Engineer: The target is PTS sugar transporter subunit IIA from Enterococcus: MGSPLFGKVFSLKSVPLHPLAQGILGEGVVVLPYEGKLVAPFAGEVVSILPNQHVITLRSEKGTELLIHLGINSKKAANDLFKLNKMAGDQIYPGESLIEFDLTLLKELGIDSRSMIILLEAEGEFIWKEELNYLETFVEIEEK

The starting nanobody, numbered sequentially along its chain, is: EVQLVESGGGLVQAGGSLRLSCVASGIIVEDSILAWYRQPPGNERDWVATIFQGKTFYADSVKGRFTVSRDNAKNTLYLQMNSLEPEDTATYYCWDDQGDIWGQGTLVTVSS

This is the structural model for those sequences.
Amino acid sequence: MGSPLFGKVFSLKSVPLHPLAQGILGEGVVVLPYEGKLVAPFAGEVVSILPNQHVITLRSEKGTELLIHLGINSKKAANDLFKLNKMAGDQIYPGESLIEFDLTLLKELGIDSRSMIILLEAEGEFIWKEELNYLETFVEIEEK
Amino acid sequence: EVQLVESGGGLVQAGGSLRLSCVASGIIVEDSILAWYRQPPGNERDWVATIFQGKTFYADSVKGRFTVSRDNAKNTLYLQMNSLEPEDTATYYCWDDQGDIWGQGTLVTVSS
Repeated sequence: MGSPLFGKVFSLKSVPLHPLAQGILGEGVVVLPYEGKLVAPFAGEVVSILPNQHVITLRSEKGTELLIHLGINSKKAANDLFKLNKMAGDQIYPGESLIEFDLTLLKELGIDSRSMIILLEAEGEFIWKEELNYLETFVEIEEK
Repeated sequence: EVQLVESGGGLVQAGGSLRLSCVASGIIVEDSILAWYRQPPGNERDWVATIFQGKTFYADSVKGRFTVSRDNAKNTLYLQMNSLEPEDTATYYCWDDQGDIWGQGTLVTVSS
């Protein structure tokens, strides 16, 4: 599975006290984005976008679900920070821009831009790297 | 503004049951990632349960005994606690994904 973000990689434990970082929805990685763009990591569909627009759930053609949580404390100002290029139910293709955001504005607002990429209800072997480019493989999904 | 108000705590004997409520305003419970945490006396807050998009998740220590649920019409999160043990004694907090919003909590005391 390719990365939806371009940036520096950290473990989920780098985000203490956040429920998602405790693995309560699944395993994943943290990416500190170098660019304010989230891309589709696979062909599939948008399952949901939360009203604050900082959480998006995607489903691949094979049924694998991925949750992306943009920023750590982003939801207080999320409505003005995230530009949606897709809606729930839309088809997605690898590399399409899904959400755009302004990293300079996040920093000015004191919002931590570290973002969580979580594999929902599936198991995978994570490929740990110091950084990931768009669509670079970061996890291999285990079939059951 | 987001507000979370917990209620339903009290004194209960071991083996008993309680139902906690968290009334939310400023968010829509159906659309949120919501969790229960607890803080035992003299200890840090520990995760208890999470609900997201109809999916529920539990800490190992409460699996099979606790059930998290929501009532979207009342914009309320619930925690049903069964087979309570003295180790469940804590102040229980609900949490919204915003991470900075906690209520005052509701105290649960389980006597042996």

Analyst: All structures and outcomes here are computed predictions, untested by experiment.

Engineer: What does changing the binder's Asp97 to Asn, in CDR3, do to binding?

Analyst: Nothing notable; predicted binding holds steady, so Asp97 stays. The aspartate hydrogen-bonds to the target's His18, His54 and His69, while its neutral counterpart only brushes that area. The binder's Trp95 also loses its packing against target His18. The contacts don't explain why these losses are tolerated.

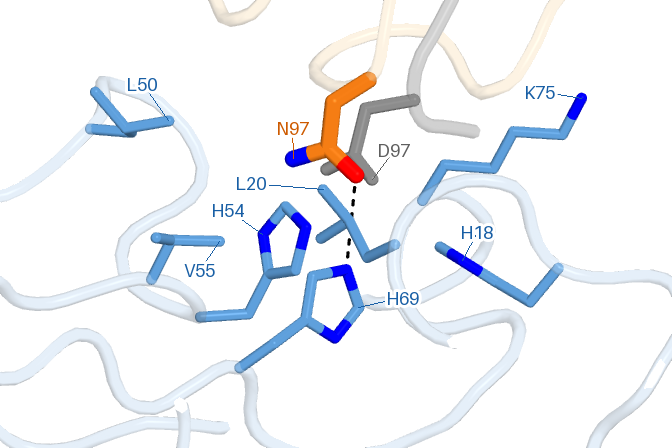
Asp97 to Asn, with the old side chain gray, the new one orange, and target residues including His18, His54 and His69 blue. Each close-up shows one of several predicted models, with close polar atoms joined by dashes; the description keeps to bonds found in a majority of the models.

Engineer: Weaker or stronger: the binder with Gln98 to Asp, next door in CDR3?

Analyst: Neither, by prediction, so Gln98 remains. The glutamine grazes the target's Asn52, Asn73 and Lys75, and the aspartate settles against that lysine. Opposite charges sound attractive, but no salt bridge appears.

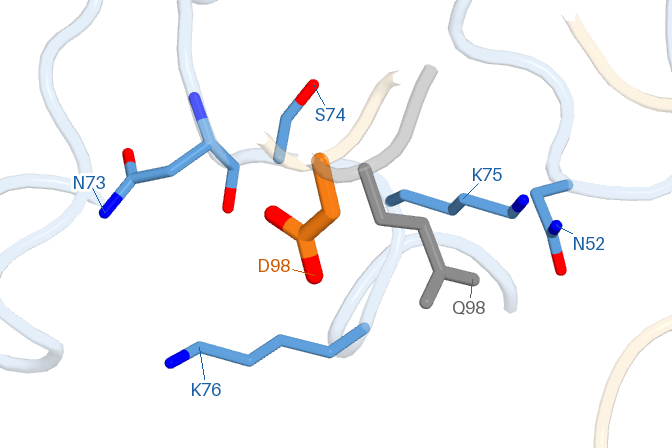
Gln98 to Asp beside target Asn52, Asn73 and Lys75.

Engineer: Assume Phe57 to Tyr in CDR2 and Asp97 to Ser are introduced together. Is binding predicted to drop?

Analyst: Yes, it's predicted to drop. Tyr57 keeps target Leu25 but trades Ile24 for packing and a hydrogen bond with Glu121. Ser97 replaces the aspartate's histidine network with a backbone hydrogen bond to target His54. The binder shifts, gaining some contacts while its Ile33 and Phe52 leave target Leu50. Neither mutation can be blamed alone.

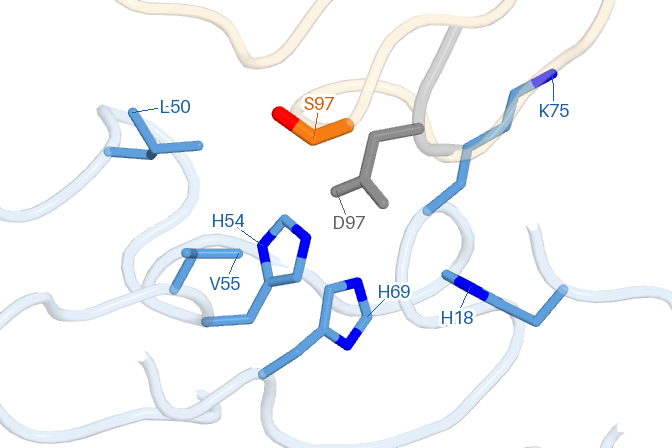
Asp97 to Ser near target His18, His54 and His69.

Engineer: Ile33 to Arg in CDR1, with Phe57 to Leu: keep or toss?

Analyst: Toss; predicted binding worsens sharply. Ile33 rests against the target's Leu20 and Leu50, and Phe57 against its Ile24 and Leu25. The mutant cannot be placed reliably, so its contacts are unknown. A charge among leucines is a plausible cost, though the smaller side chain at 57 may contribute.

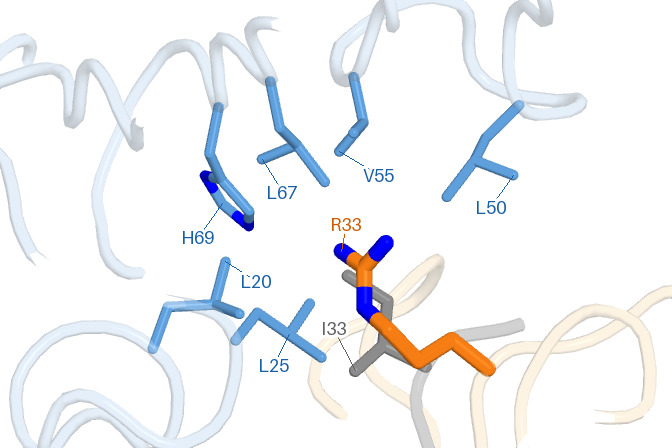
Ile33 to Arg with target Leu20, Leu25 and Leu50.

Engineer: How's binding affected by Ile33 to Phe, together with Gln53 to Thr in CDR2?

Analyst: Negatively, in the prediction. Phe33 keeps target Leu20 but lies against His18 and Pro19 in place of Leu50. Gln53 hydrogen-bonds to target Ser48, whereas the shorter threonine finds no lasting partner. The redirected packing, the missing bond or both could be responsible.

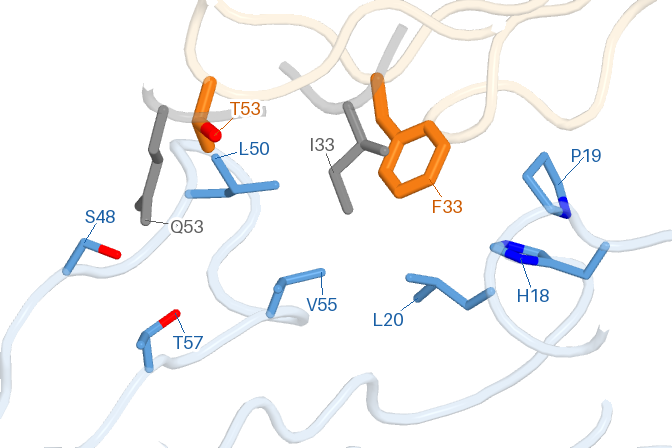
Ile33 to Phe and Gln53 to Thr around target His18, Pro19, Leu20, Ser48 and Leu50.

Engineer: What does Phe57 to Arg, with Asp100 to Gln in CDR3, do to binding?

Analyst: It strengthens predicted binding, and both mutations enter the working design. Arg57 retains the phenylalanine's packing against target Leu25 and adds hydrogen bonds to the backbone of Gly23 and Ile24. Arginine seems suited to this target loop, with a greasy stem and a tip that can donate to backbone carbonyls. Asp100 has no stable contact, and Gln100 only skims the target near Ile72. Elsewhere, binder Thr50 gains a hydrogen bond to the backbone of target Ile24, while binder Lys55 loses its salt bridge to target Glu121. This trial can't divide the credit.

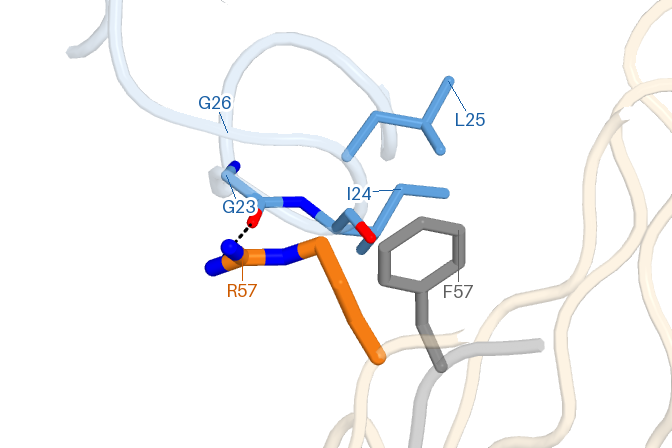
Phe57 to Arg beside target Gly23, Ile24 and Leu25.

Engineer: Weaker or stronger: that design with Ile33 to Met and, in CDR2, Thr50 to Arg?

Analyst: Much weaker, by prediction, with no dependable binding arrangement. In the working design, Ile33 meets the target's Leu20, Leu25 and Leu50, and Thr50 fits against its Ile24 and Leu25. A long, charged arginine may not fit where threonine does, but the methionine's effect can't be separated out.

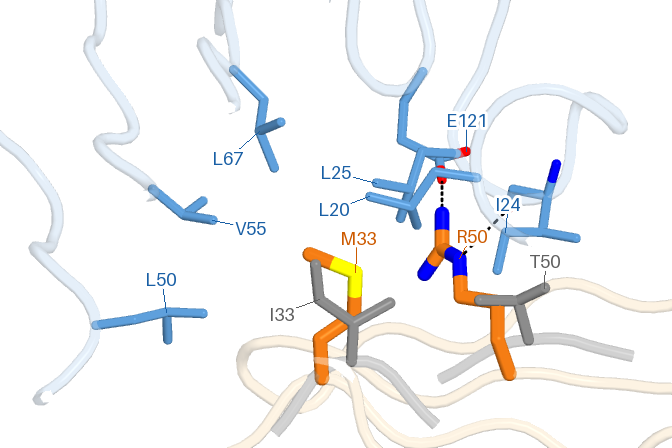
Ile33 to Met and Thr50 to Arg with target Leu20, Ile24, Leu25 and Leu50.

Engineer: Suppose Arg57 to Trp is introduced. Is binding predicted to drop?

Analyst: Yes, it's expected to fall. Tryptophan still lies against target Leu25, but the hydrogen bonds to the backbone of Gly23 and Ile24 disappear. Binder Thr50 also loses its bond to that loop, and binder Phe52 leaves Leu25. A large ring apparently doesn't compensate for arginine's polar tip.

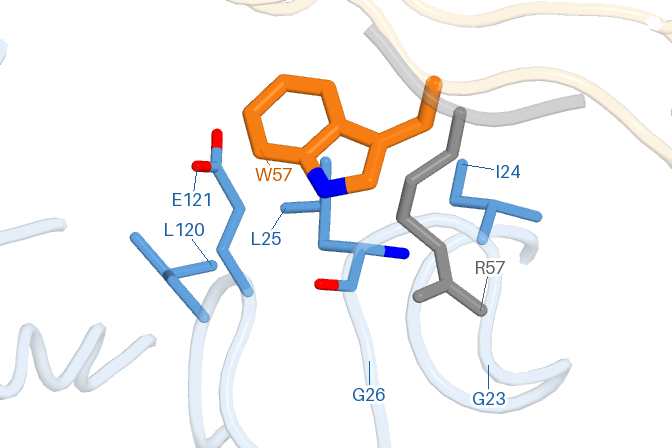
Arg57 to Trp near target Gly23, Ile24 and Leu25.

Engineer: Asp97 to Asn, this time on the current working design: keep or toss?

Analyst: Keep; predicted binding improves, and Asn97 joins the working design. Here Asp97 hydrogen-bonds only to target His69. Asparagine makes just glancing contact with the target's histidines, Leu20 and Val55, but binder Gln100 gains a hydrogen bond to the backbone of target Ile72. The same mutation is neutral in the starting design. Perhaps the aspartate now has less to lose, and Gln100 offers something to gain.

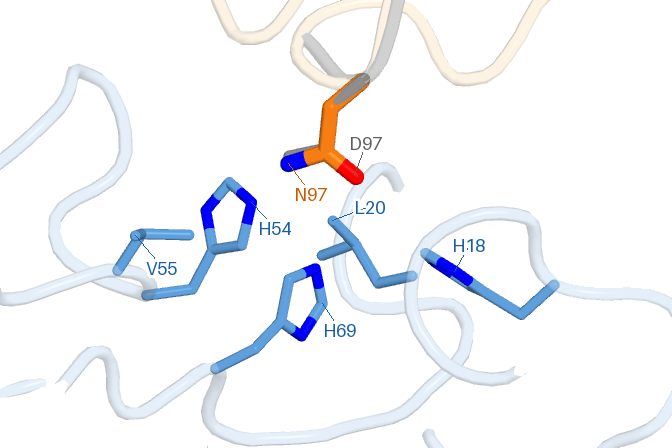
Asp97 to Asn among target His18, Leu20, His54, Val55 and His69.

Engineer: How's binding affected by Gln53 to Pro?

Analyst: Negatively, as modelled. The hydrogen bond to target Ser48 goes, and proline merely grazes Leu50. Binder Phe52 exchanges the target's Leu50 and Thr57 for Leu120. Proline cannot replace the glutamine's bond, and its rigid backbone may disturb the neighbouring phenylalanine.

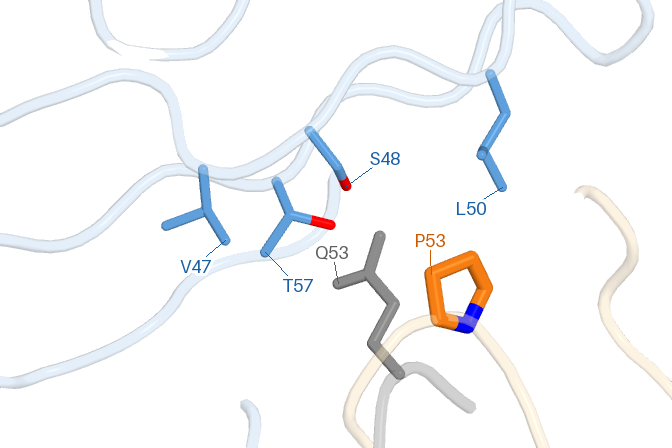
Gln53 to Pro beside target Ser48, Leu50 and Thr57.

Engineer: What does Thr50 to Ile do to binding?

Analyst: It greatly weakens predicted binding. Both side chains press against target Ile24 and Leu25, but isoleucine has no hydroxyl, and the hydrogen bond to the Ile24 backbone is lost. Binder Ile33 also separates from target Leu20 and Leu25. New polar contacts elsewhere don't make up for this, which suggests the position needs threonine's small size, its hydroxyl or both.

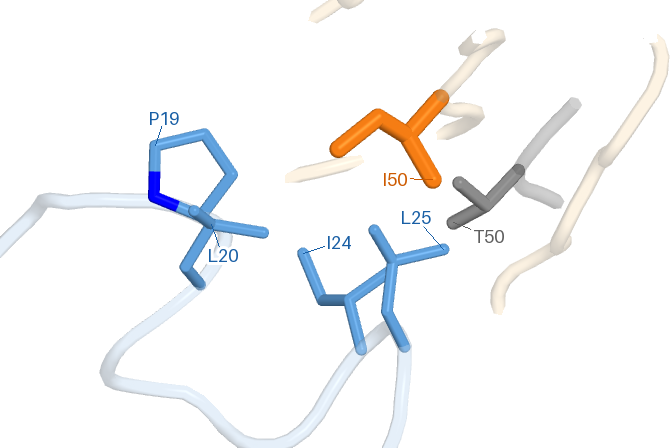
Thr50 to Ile with target Leu20, Ile24 and Leu25.

Engineer: Weaker or stronger: the binder with Arg57 to Phe, restoring the starting residue?

Analyst: Far weaker, in the prediction. Phenylalanine touches target Leu25 and Glu121, but its ring cannot supply the hydrogen bonds to the loop backbone. Packing also lapses between binder Thr50 and target Ile24, and between binder Tyr37 and target Pro19. This trial isolates position 57 and shows that arginine itself matters in the working design.

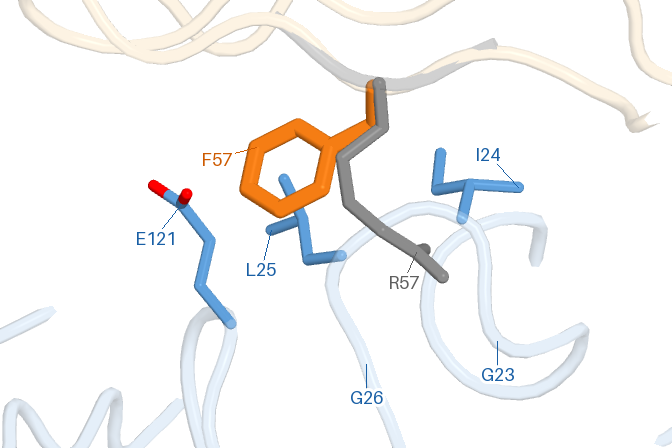
Arg57 to Phe near target Gly23, Ile24, Leu25 and Glu121.

Engineer: Assume Lys55 to Asn and Arg57 to Ser are introduced, both in CDR2. Is binding predicted to drop?

Analyst: Yes, it's predicted to drop steeply. Lys55 now forms a salt bridge with target Glu65, which asparagine replaces with a hydrogen bond while resting against Leu120 and Glu121. Ser57 only brushes target Ile24 and is probably too short to reach as arginine does. Both positive charges go at once, so their shares of the loss are unknown.

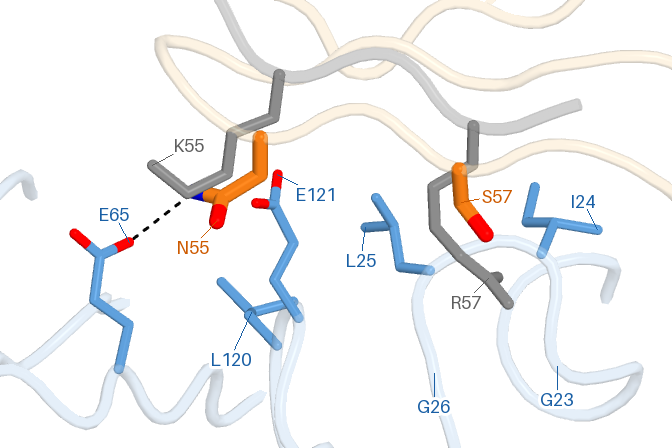
Lys55 to Asn and Arg57 to Ser with target Ile24, Glu65, Leu120 and Glu121.

Engineer: Trp95 to Val, in CDR3: keep or toss?

Analyst: Toss; computed binding worsens. The broad tryptophan ring covers the target's His18, Pro19 and Ile24, while valine makes no consistent contact, probably for lack of reach. The binder's Arg57 and Gln100 also lose their bonds to the backbone of target Ile24 and Ile72, respectively. New contacts from binder Gln98 don't offset the loss.

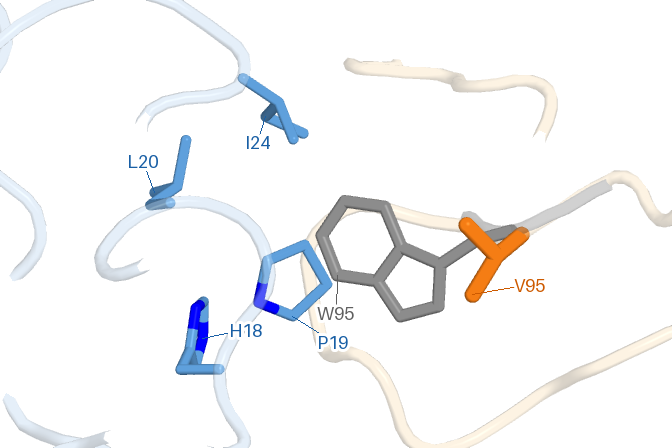
Trp95 to Val beside target His18, Pro19 and Ile24.

Engineer: How's binding affected by Phe52 to Val, in CDR2?

Analyst: Very negatively, by prediction. Phenylalanine spans the target's Leu25, Leu50, Thr57 and Leu67, and valine retains only Leu25. Both side chains are hydrophobic, so this mostly greasy patch seems to need the ring's size and shape as well.

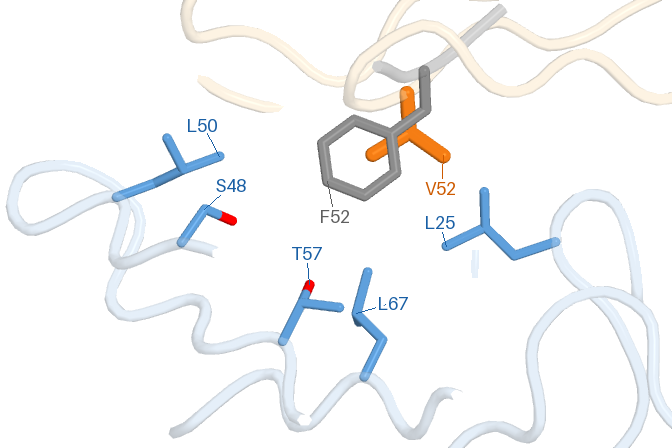
Phe52 to Val among target Leu25, Leu50, Thr57 and Leu67.

Engineer: What does Ala35 to Gly in CDR1, with Gln53 to Lys, do to binding?

Analyst: It weakens predicted binding severely. Alanine's light touch on target Ile24 vanishes, and Lys53 sits near target Ser48 without the glutamine's hydrogen bond. Binder Tyr37 also loses its bond to target Gln22. Glycine may loosen the binder locally, and lysine may be a poor partner for the serine, but the trial doesn't distinguish these.

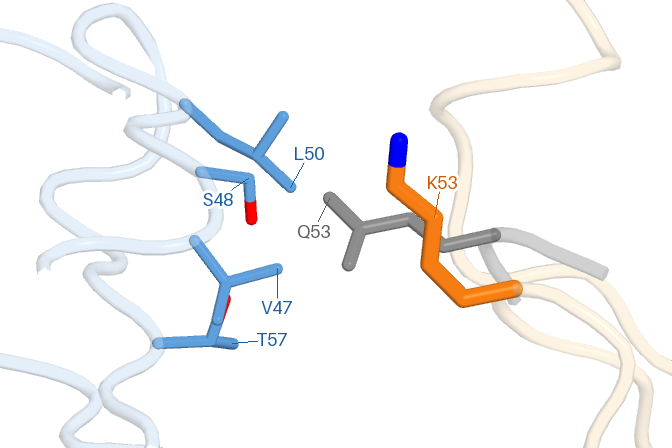
Gln53 to Lys near target Val47, Ser48 and Thr57.

Engineer: Weaker or stronger: the binder with Gln100 to Leu?

Analyst: Weaker, as modelled. Gln100 leans on target Lys75 and hydrogen-bonds to the backbone of Ile72. Leucine lies against the target's Asn73 and Lys75 but loses that bond, suggesting that an amide serves this polar stretch better than extra packing does.

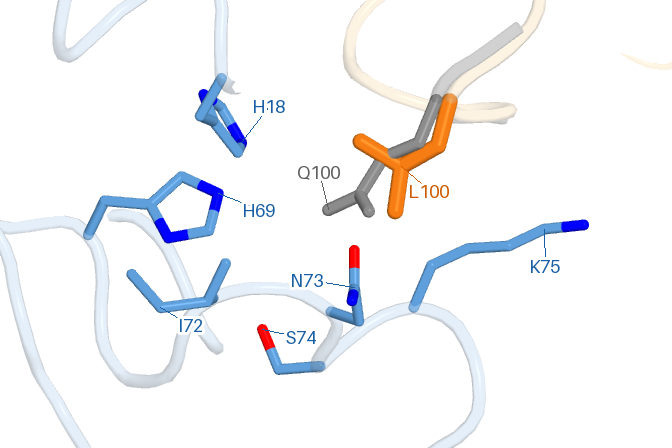
Gln100 to Leu beside target Ile72, Asn73 and Lys75.

Engineer: Suppose Arg57 to Trp is introduced now that Asn97 is in place. Is binding predicted to drop?

Analyst: Yes, it's predicted to drop here too. Tryptophan rests against target Leu25 and this time hydrogen-bonds to its backbone, yet the bonds to target Gly23 and Ile24 are gone, and binder Phe52 again leaves Leu25. Where the loop is held may matter, and the bulky ring may disturb nearby packing.

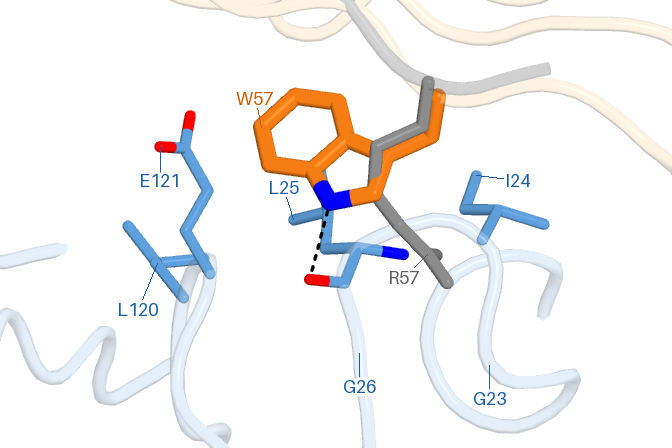
Arg57 to Trp with target Gly23, Ile24, Leu25 and Gly26.

Engineer: Which design comes out best overall?

Analyst: The one carrying Phe57 to Arg, Asp97 to Asn and Asp100 to Gln. It is predicted to bind far better than the starting nanobody, though confidence in its modelled interface is only moderate.

Its sequence is: EVQLVESGGGLVQAGGSLRLSCVASGIIVEDSILAWYRQPPGNERDWVATIFQGKTRYADSVKGRFTVSRDNAKNTLYLQMNSLEPEDTATYYCWDNQGQIWGQGTLVTVSS

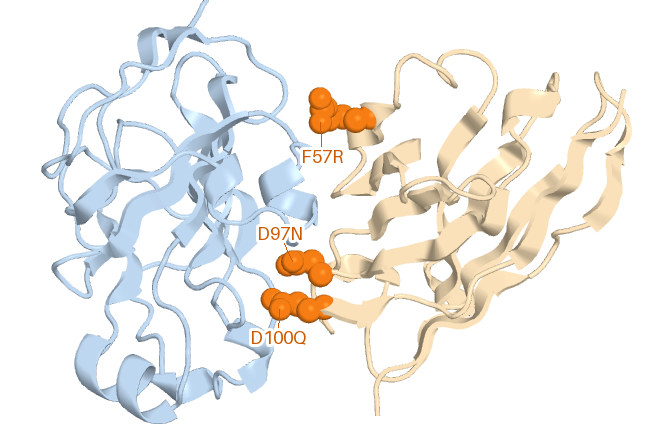
The whole final complex, with the target pale blue, the binder pale orange, and the side chains that differ from the start as orange spheres.

Engineer: What does this target want from a binder?

Analyst: The predictions favor a binder that both covers the target's loop from Gly23 to Leu25 and hydrogen-bonds to its backbone. That means a long hydrogen-bond donor, arginine, at binder position 57 and a small hydroxyl-bearing threonine at 50. They also favor large aromatics, with Phe52 on the target's leucine-rich patch and Trp95 over its His18, Pro19 and Ile24.

Around that core, they favor neutral amides: Gln53 for target Ser48, Gln100 for the backbone of target Ile72, and Asn97, which helps with Arg57 and Gln100 present but not in the starting design. The binder's hydrophobic Ile33 and positively charged Lys55 also look worth retaining, though the evidence comes only from paired mutations.

The predictions argue against aromatics at 57, shrinking 52 or 95 to valine, proline at 53, and replacing the hydrogen-bonding side chains at 50 or 100 with purely hydrophobic ones. Less certainly, they also disfavor arginine at 33 or 50, where the binder faces the target's hydrophobic side chains.